The starting design was a 125-residue nanobody, paired with a DUF4265 domain-containing protein from Micromonosporaceae, and it had no well-defined way of sitting on that target. Everything said here about structures and binding comes from computed predictions, and none of it was measured.

The target sequence was: MHYVHVEAVRWIDEDWPGWVEVHLNEADGTVVSLIDKVPVFDDADRLAPGVEFPVGLEFPCDVLEWARDQVGNRLAVIRLHFSVEDENGRTIFTVGASTLTSRP

The starting nanobody was: QVQLVESGGGSVQAGGSLRLSCAASGYTLSVTSMGWFRQAPGKEREGVAALSLSDGDTYYADSVKGRFTVSLDNAKNTVYLQMNSLKPEDTALYYCAARIFSGRRIGQLEITKYWGQGTQVTVSA

The predicted pose of the binder on its target:
Amino acid sequence: MHYVHVEAVRWIDEDWPGWVEVHLNEADGTVVSLIDKVPVFDDADRLAPGVEFPVGLEFPCDVLEWARDQVGNRLAVIRLHFSVEDENGRTIFTVGASTLTSRP
Amino acid sequence: QVQLVESGGGSVQAGGSLRLSCAASGYTLSVTSMGWFRQAPGKEREGVAALSLSDGDTYYADSVKGRFTVSLDNAKNTVYLQMNSLKPEDTALYYCAARIFSGRRIGQLEITKYWGQGTQVTVSA
């Protein structure tokens, strides 16, 4: 299972179950905003009231393709799990391979 | 601009059931989440059950899982809380809440919350 590093950056609503804005950085420097309920992003209970932002999170994804940029940096084309979308309905992003981890 | 009216509270014996209703009126098309909170005397308000209207997902506090069910009747703009196997610890004032998220541009998203006046639930031993 692959995970992409993302950061929760602010509360949209702290009242239970909570809603947060999460940022994903694309390889080209684009910052993608994802907004959803806390349980979608945080199964490790890292987002509690009063937490200081940013909060690093690992979000599950599928790697669709491995690639390299023009200078040889490794990239991955990923699809986010749970149908999480950006403001334009995108679920597929290109990230630096260094932002990914694998778990059993 | 959204009004929430709870009903269905009352007194029951432990082991009994109640069904709470929360009727939403006014400008309801923008509501993205509805839920139930409760507050017992001397305790903090806590979330009980929530329903996301965008995806249909439901969430429950651990203390009520398996006993309470939240549901929605879209035709009536009414959310329900079916409470079974009630315990004295469930005694509280129960509030309905609705969330409206406005602004489609990231970084400009705003929330407005509406609360009902509450309906009392009392469970006797």

Residues are numbered sequentially along each chain, without an antibody numbering scheme. Each variant was made from the best design up to that point, called the current lead, and compared with it. At the outset, that was the starting design.

The first variant carried K113E in CDR3, and its predicted effect was negative. The edit reversed a charge, replacing lysine's amine with a carboxylate. Neither design settled into a reliable position on the target, so no particular contact could be blamed. The edit was dropped.

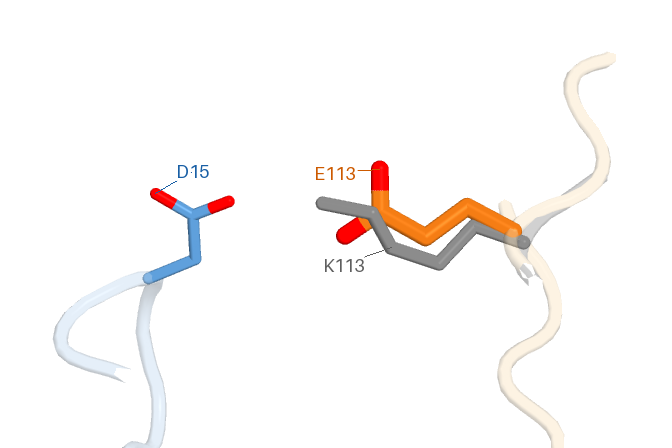
K113E near target D15, with the old binder laid onto the new pose; in the close-ups, the old side chain is gray, the new one orange and target residues blue. Dashes in these pictures mark polar contacts in a single prediction; a bond that most other predictions lack is treated as absent in the text.

S33T/D57E/L109I changed a residue in each CDR, also with a negative predicted effect. These edits were conservative, adding a methyl group, lengthening an acid and moving a hydrophobic branch closer to the backbone. The binding geometry remained uncertain, and the loss could not be assigned to any one of them.

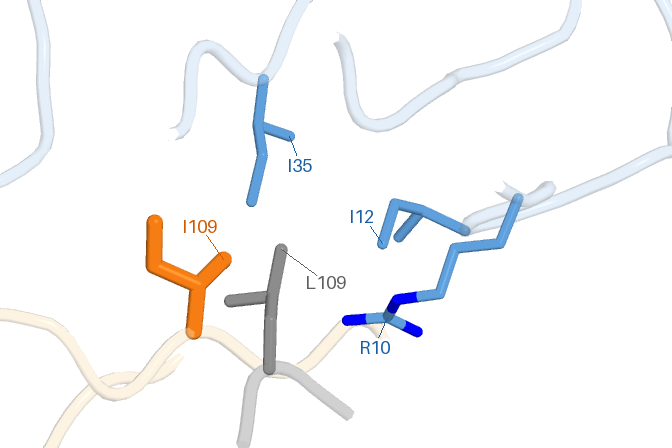
L109I with target R10, I12 and I35.

For Y59K in CDR2, the predicted effect was negative. A broad aromatic ring gave way to a flexible, positively charged chain. With no dependable placement before or after, contacts offered no explanation, and the tyrosine stayed.

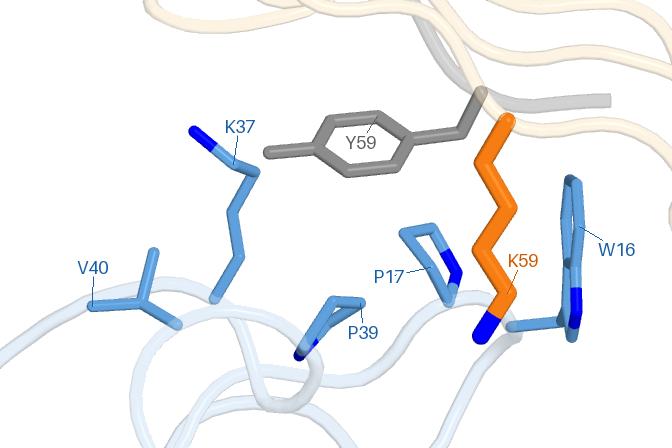
Y59K with target W16, P17, K37, P39 and V40.

G107D, in CDR3, had a negative predicted effect. Glycine allows backbone shapes that other residues adopt less easily, so aspartate may have restricted the loop as well as adding charge. This was only a possibility, since the nanobody's position was still unresolved.

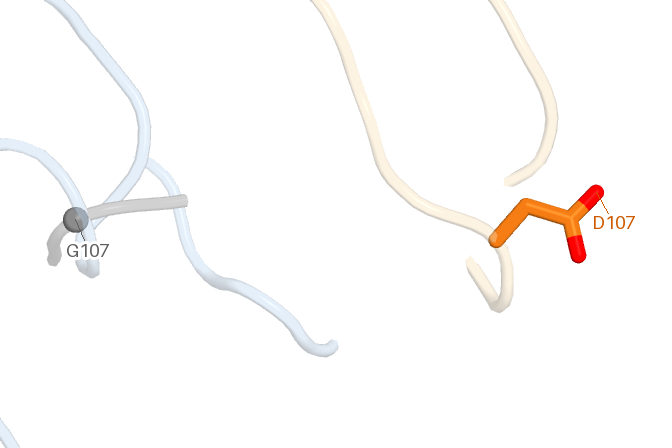
G107D, with the old binder laid onto the new pose and no target residue close enough to draw.

With I111H, further along CDR3, the predicted effect was again negative. Histidine put a polar ring in place of a branched hydrocarbon. Losing hydrophobic surface might have mattered, but neither model was certain enough to show what that surface touched.

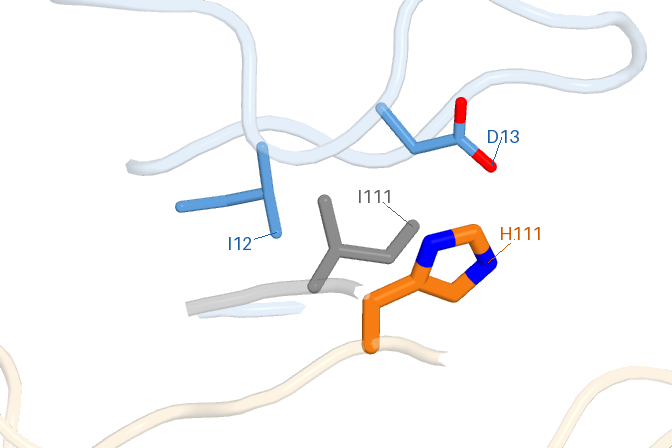
I111H with target I12 and D13.

R99H/G107N/Q108E combined three CDR3 edits, and their joint predicted effect was negative. Together they made the loop more acidic and removed a glycine. No trustworthy interface emerged, and their separate contributions were unknown.

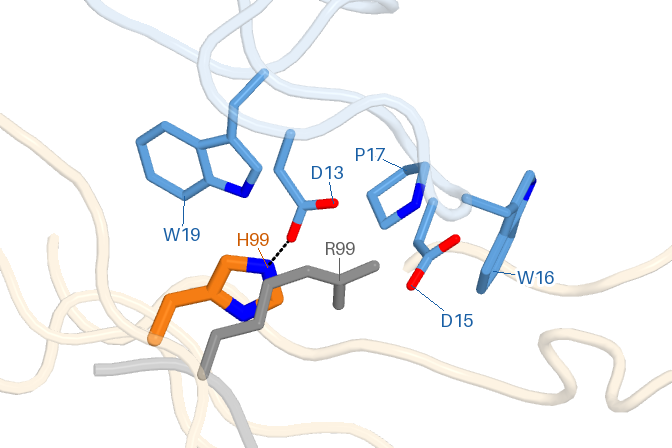
R99H with target D13, D15, W16, P17 and W19.

R105H, also in CDR3, was predicted to be about neutral. Exchanging a long cation for a shorter, mostly uncharged ring left the docking as uncertain as before. The starting design remained the current lead.

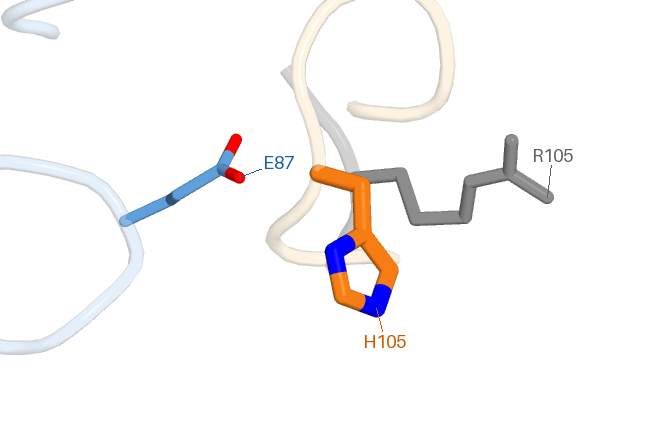
R105H with target E87.

Y59R returned to CDR2, and the predicted effect came out negative. Arginine has a flat end group that can stack somewhat like a ring, but it did no more than lysine to establish a clear binding position.

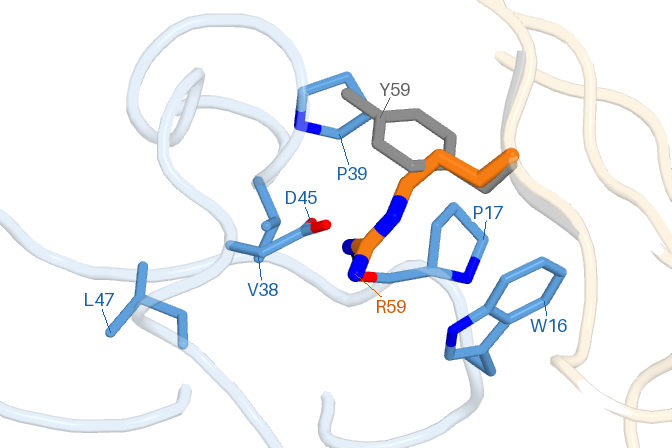
Y59R with target W16, P17, V38, P39, D45 and L47, the old binder laid onto the new pose.

Y59D put the opposite charge at the same position, with a negative predicted effect and still no settled placement. Because both bases and an acid had fared worse than tyrosine, the likelier problem was the loss of the uncharged aromatic side chain, whichever charge replaced it.

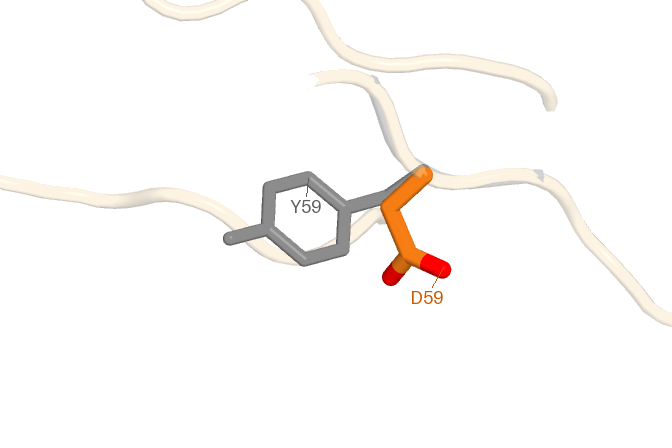
Y59D, with the old binder laid onto the new pose and no target residue close enough to draw.

T32R/G103R/L109R introduced one arginine in CDR1 and two in CDR3, and the predicted effect was strongly positive. The nanobody now took up a defined position against the target's strands and neighbouring loops. Binder R103 formed a salt bridge with target E87, on a loop. Binder R109 made a backbone hydrogen bond to target R10, hydrogen-bonded to the backbone of target S33, and lay against target I35 and E87. Binder R32 only grazed target W19.

Arginine plausibly suited this surface because it is rich in acids, and because a long side chain can pack along its stem while its tip makes polar contacts. The edits arrived together, however, so none could be credited alone. All three were carried forward in the new current lead.

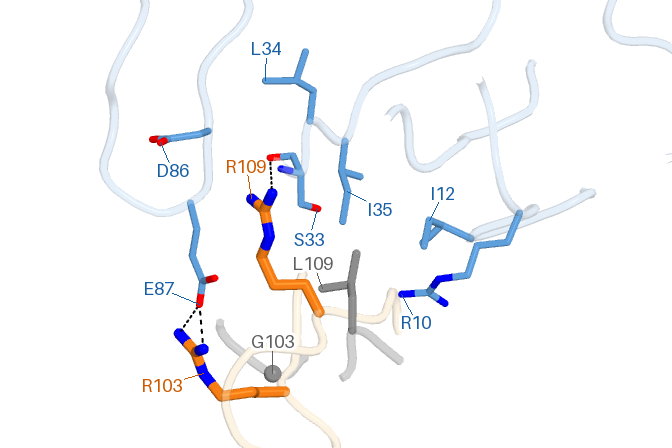
L109R and G103R with target R10, I12, S33, L34, I35, D86 and E87.

F101L, in CDR3, had a positive predicted effect. The binder's phenylalanine had rested on target W19 and I35, both on strands. Leucine kept only the contact with I35, while binder R32 now packed against W19. The smaller side chain may have preserved the useful hydrophobic contact and made room for the arginine to settle on the tryptophan. A residue could thus touch less of the target and still improve the modelled interface as a whole. This variant became the current lead.

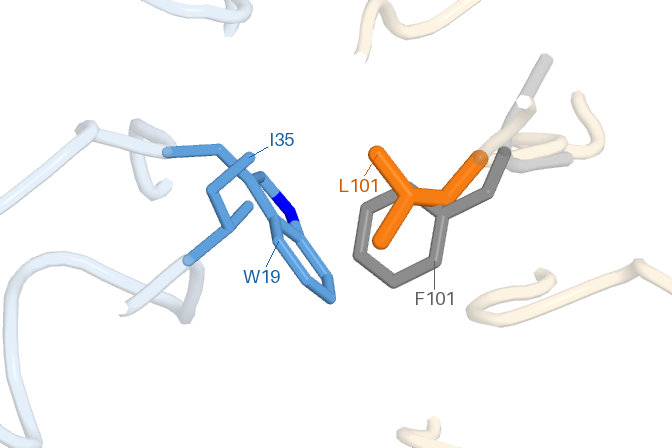
F101L with target W19 and I35.

S52T in CDR2 left the prediction essentially unchanged. The binder's serine had both hydrogen-bonded to target K37 and packed against it. Threonine retained the hydrogen bond but lost the packing, so its extra methyl group seemed to offer nothing useful. The edit was not kept.

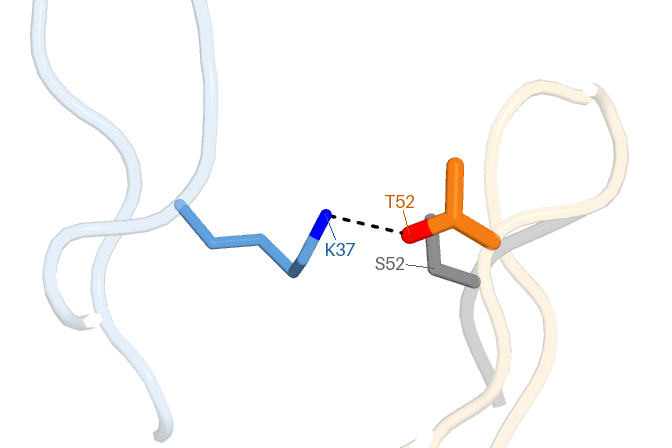
S52T with target K37.

The predicted effect of V31I, in CDR1, was negligible. Neither valine nor the slightly larger isoleucine touched the target consistently, which probably left the added hydrophobic bulk with nothing to bury against. The current lead stood.

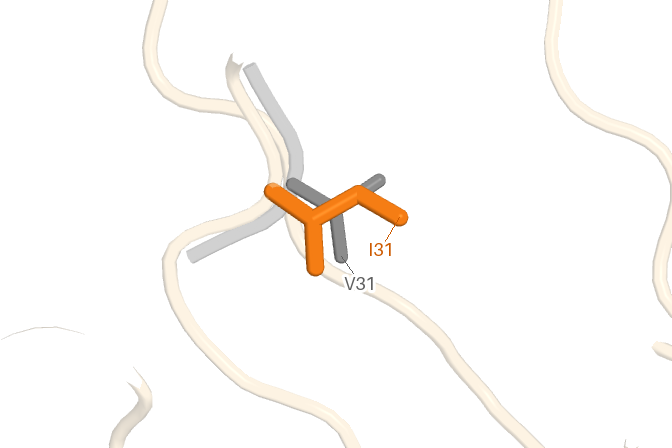
V31I, with no target residue close enough to draw.

For S52D in CDR2, the predicted effect was positive. Aspartate kept the packing against target K37 and replaced serine's hydrogen bond with a salt bridge. It also brought like charges together, with binder D52 close to target D36 and binder R32 close to target K37. The new charge pairing apparently outweighed these repulsions. Since threonine had kept a neutral hydrogen bond without any gain, negative charge was the likely source of the benefit. S52D was carried into the current lead.

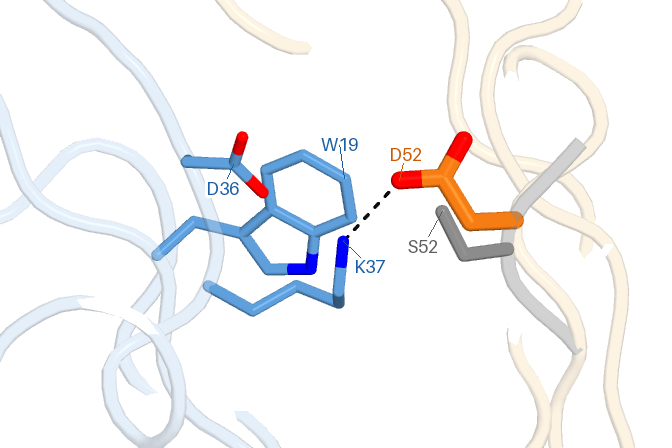
S52D with target W19, D36 and K37.

R99E reversed a charge near the start of CDR3, and its predicted effect was strongly negative. The binder's arginine had formed a salt bridge with target D13, hydrogen-bonded to the backbone of target D15 and W16, and packed on target W19. Glutamate still touched W19 and gained a hydrogen bond to it, but it lost the backbone bonds and placed its negative charge beside D13.

The disturbance spread beyond the edited position. Binder S33 lost contact with target W19, and binder R103 and G107 lost their salt bridge and backbone hydrogen bond, respectively, to target E87. A new contact between binder Q108 and target R10 did not make up for this. The pattern suggested that R99 was an anchor that helped position the rest of CDR3, and the arginine was retained.

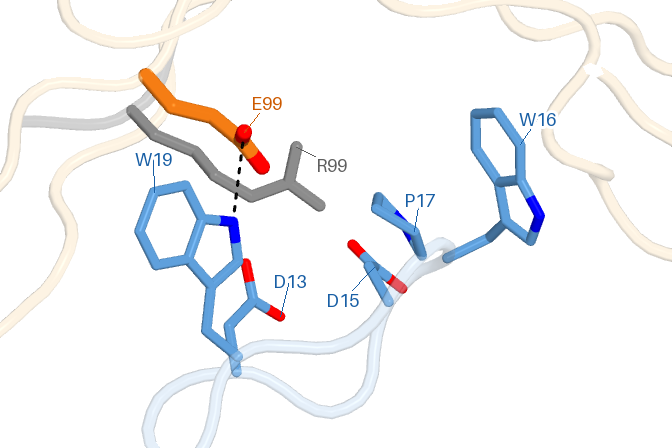
R99E with target D13, D15, W16, P17 and W19.

With S33L in CDR1, the predicted effect was negative. The binder's serine had sat against target W19, and leucine reached both W19 and K37. Binder R109 also gained a hydrogen bond to the target's own S33. However, binder R99 no longer packed on target W19, nor binder K113 on target D15. The larger residue may have crowded the area around the tryptophan and shifted more valuable neighbours. The edit was discarded.

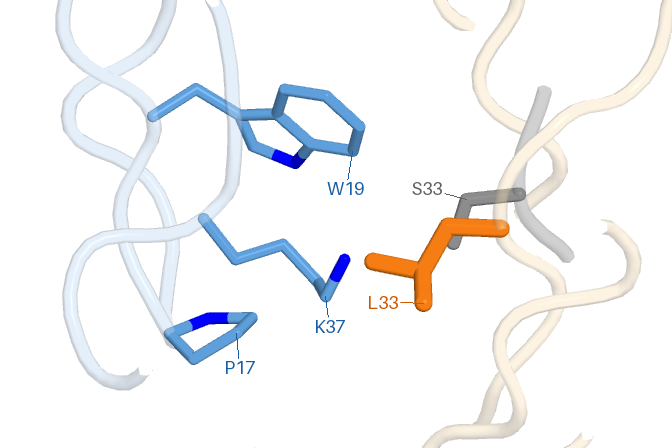
S33L with target P17, W19 and K37.

M34L, the adjacent CDR1 position, had no appreciable predicted effect. Neither side chain made a lasting contact with the target, as expected for a position that usually faces the nanobody's core. Binder F37, in the framework, picked up packing against target W16, but that brought no overall gain and methionine stayed.

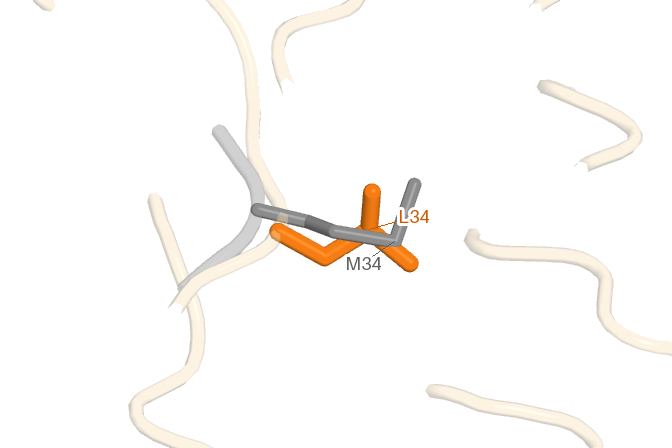
M34L, with no target residue close enough to draw.

L29F, also in CDR1, proved roughly neutral in the prediction. The ring made no more regular contact with the target than leucine had, so the extra bulk seemed tolerated but unused. The current lead was unchanged.

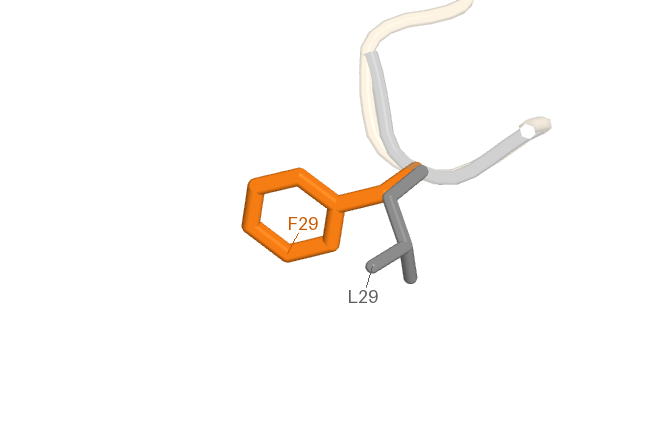
L29F, with no target residue close enough to draw.

K113R preserved the positive charge at this CDR3 position, and the predicted effect was negative. Both lysine and arginine packed against target D13 and D15 and formed salt bridges with them, so the contacts did not explain the difference. Arginine's bulkier tip may simply have fitted less well. Lysine, which had also outperformed glutamate in the starting design, was kept.

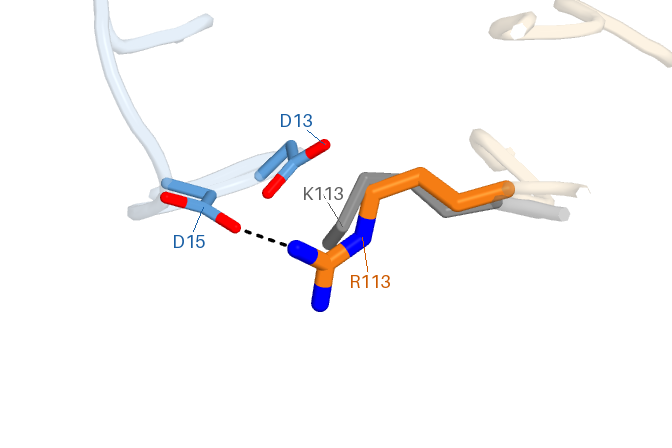
K113R with target D13 and D15.

The best design overall was therefore T32R/S52D/F101L/G103R/L109R. It was predicted to bind far better than the starting nanobody, and its modelled interface was well defined.

Its sequence was: QVQLVESGGGSVQAGGSLRLSCAASGYTLSVRSMGWFRQAPGKEREGVAALDLSDGDTYYADSVKGRFTVSLDNAKNTVYLQMNSLKPEDTALYYCAARILSRRRIGQREITKYWGQGTQVTVSA

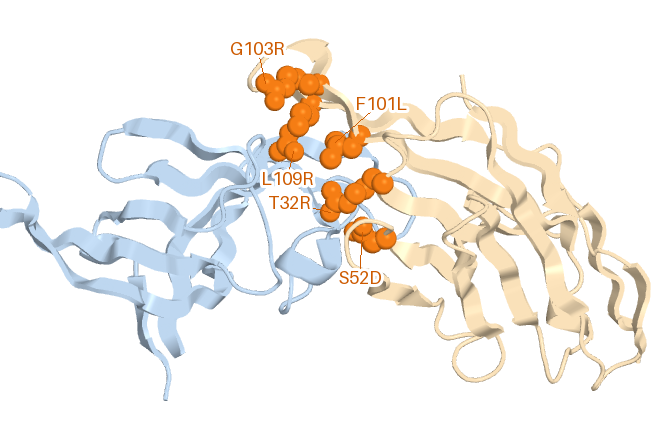
The whole final complex, with the target pale blue, the binder pale orange and the side chains that differ from the start shown as orange spheres.

Taken together, the predictions favored a binder that met this target's acidic patches with positive side chains, mostly from CDR3. Binder R99 paired with target D13 and held the adjoining loop backbone, K113 bridged target D13 and D15, and R103 paired with target E87. Binder R109 tied the target's strands to the interface through hydrogen bonds and packing, while R32 lay on target W19 and formed a salt bridge with target D36. Acids belonged opposite the target's basic residues, with binder D52 at target K37 and binder E110, which was never varied, at target R10.

Between these charges, the models favored uncharged side chains of fitting size. Leucine at binder position 101 served target I35, binder I111 covered target I12, D13 and W19, and a small serine at binder position 33 suited the space beside W19. Binder A50 and Y59 packed on target W16, with the tyrosine also reaching target K37, and binder G107 offered a backbone hydrogen bond to target E87.

The predictions argued most strongly against an acid at binder position 99. They also disfavored glutamate or arginine at 113 and extra bulk at 33 or 101. Charged residues at 59, aspartate at 107 and histidine at 111 were unfavorable too, though these were tested only before the nanobody had a defined position. Hydrophobic swaps at 29, 31 and 34, which made no steady contact with the target, offered no predicted gain.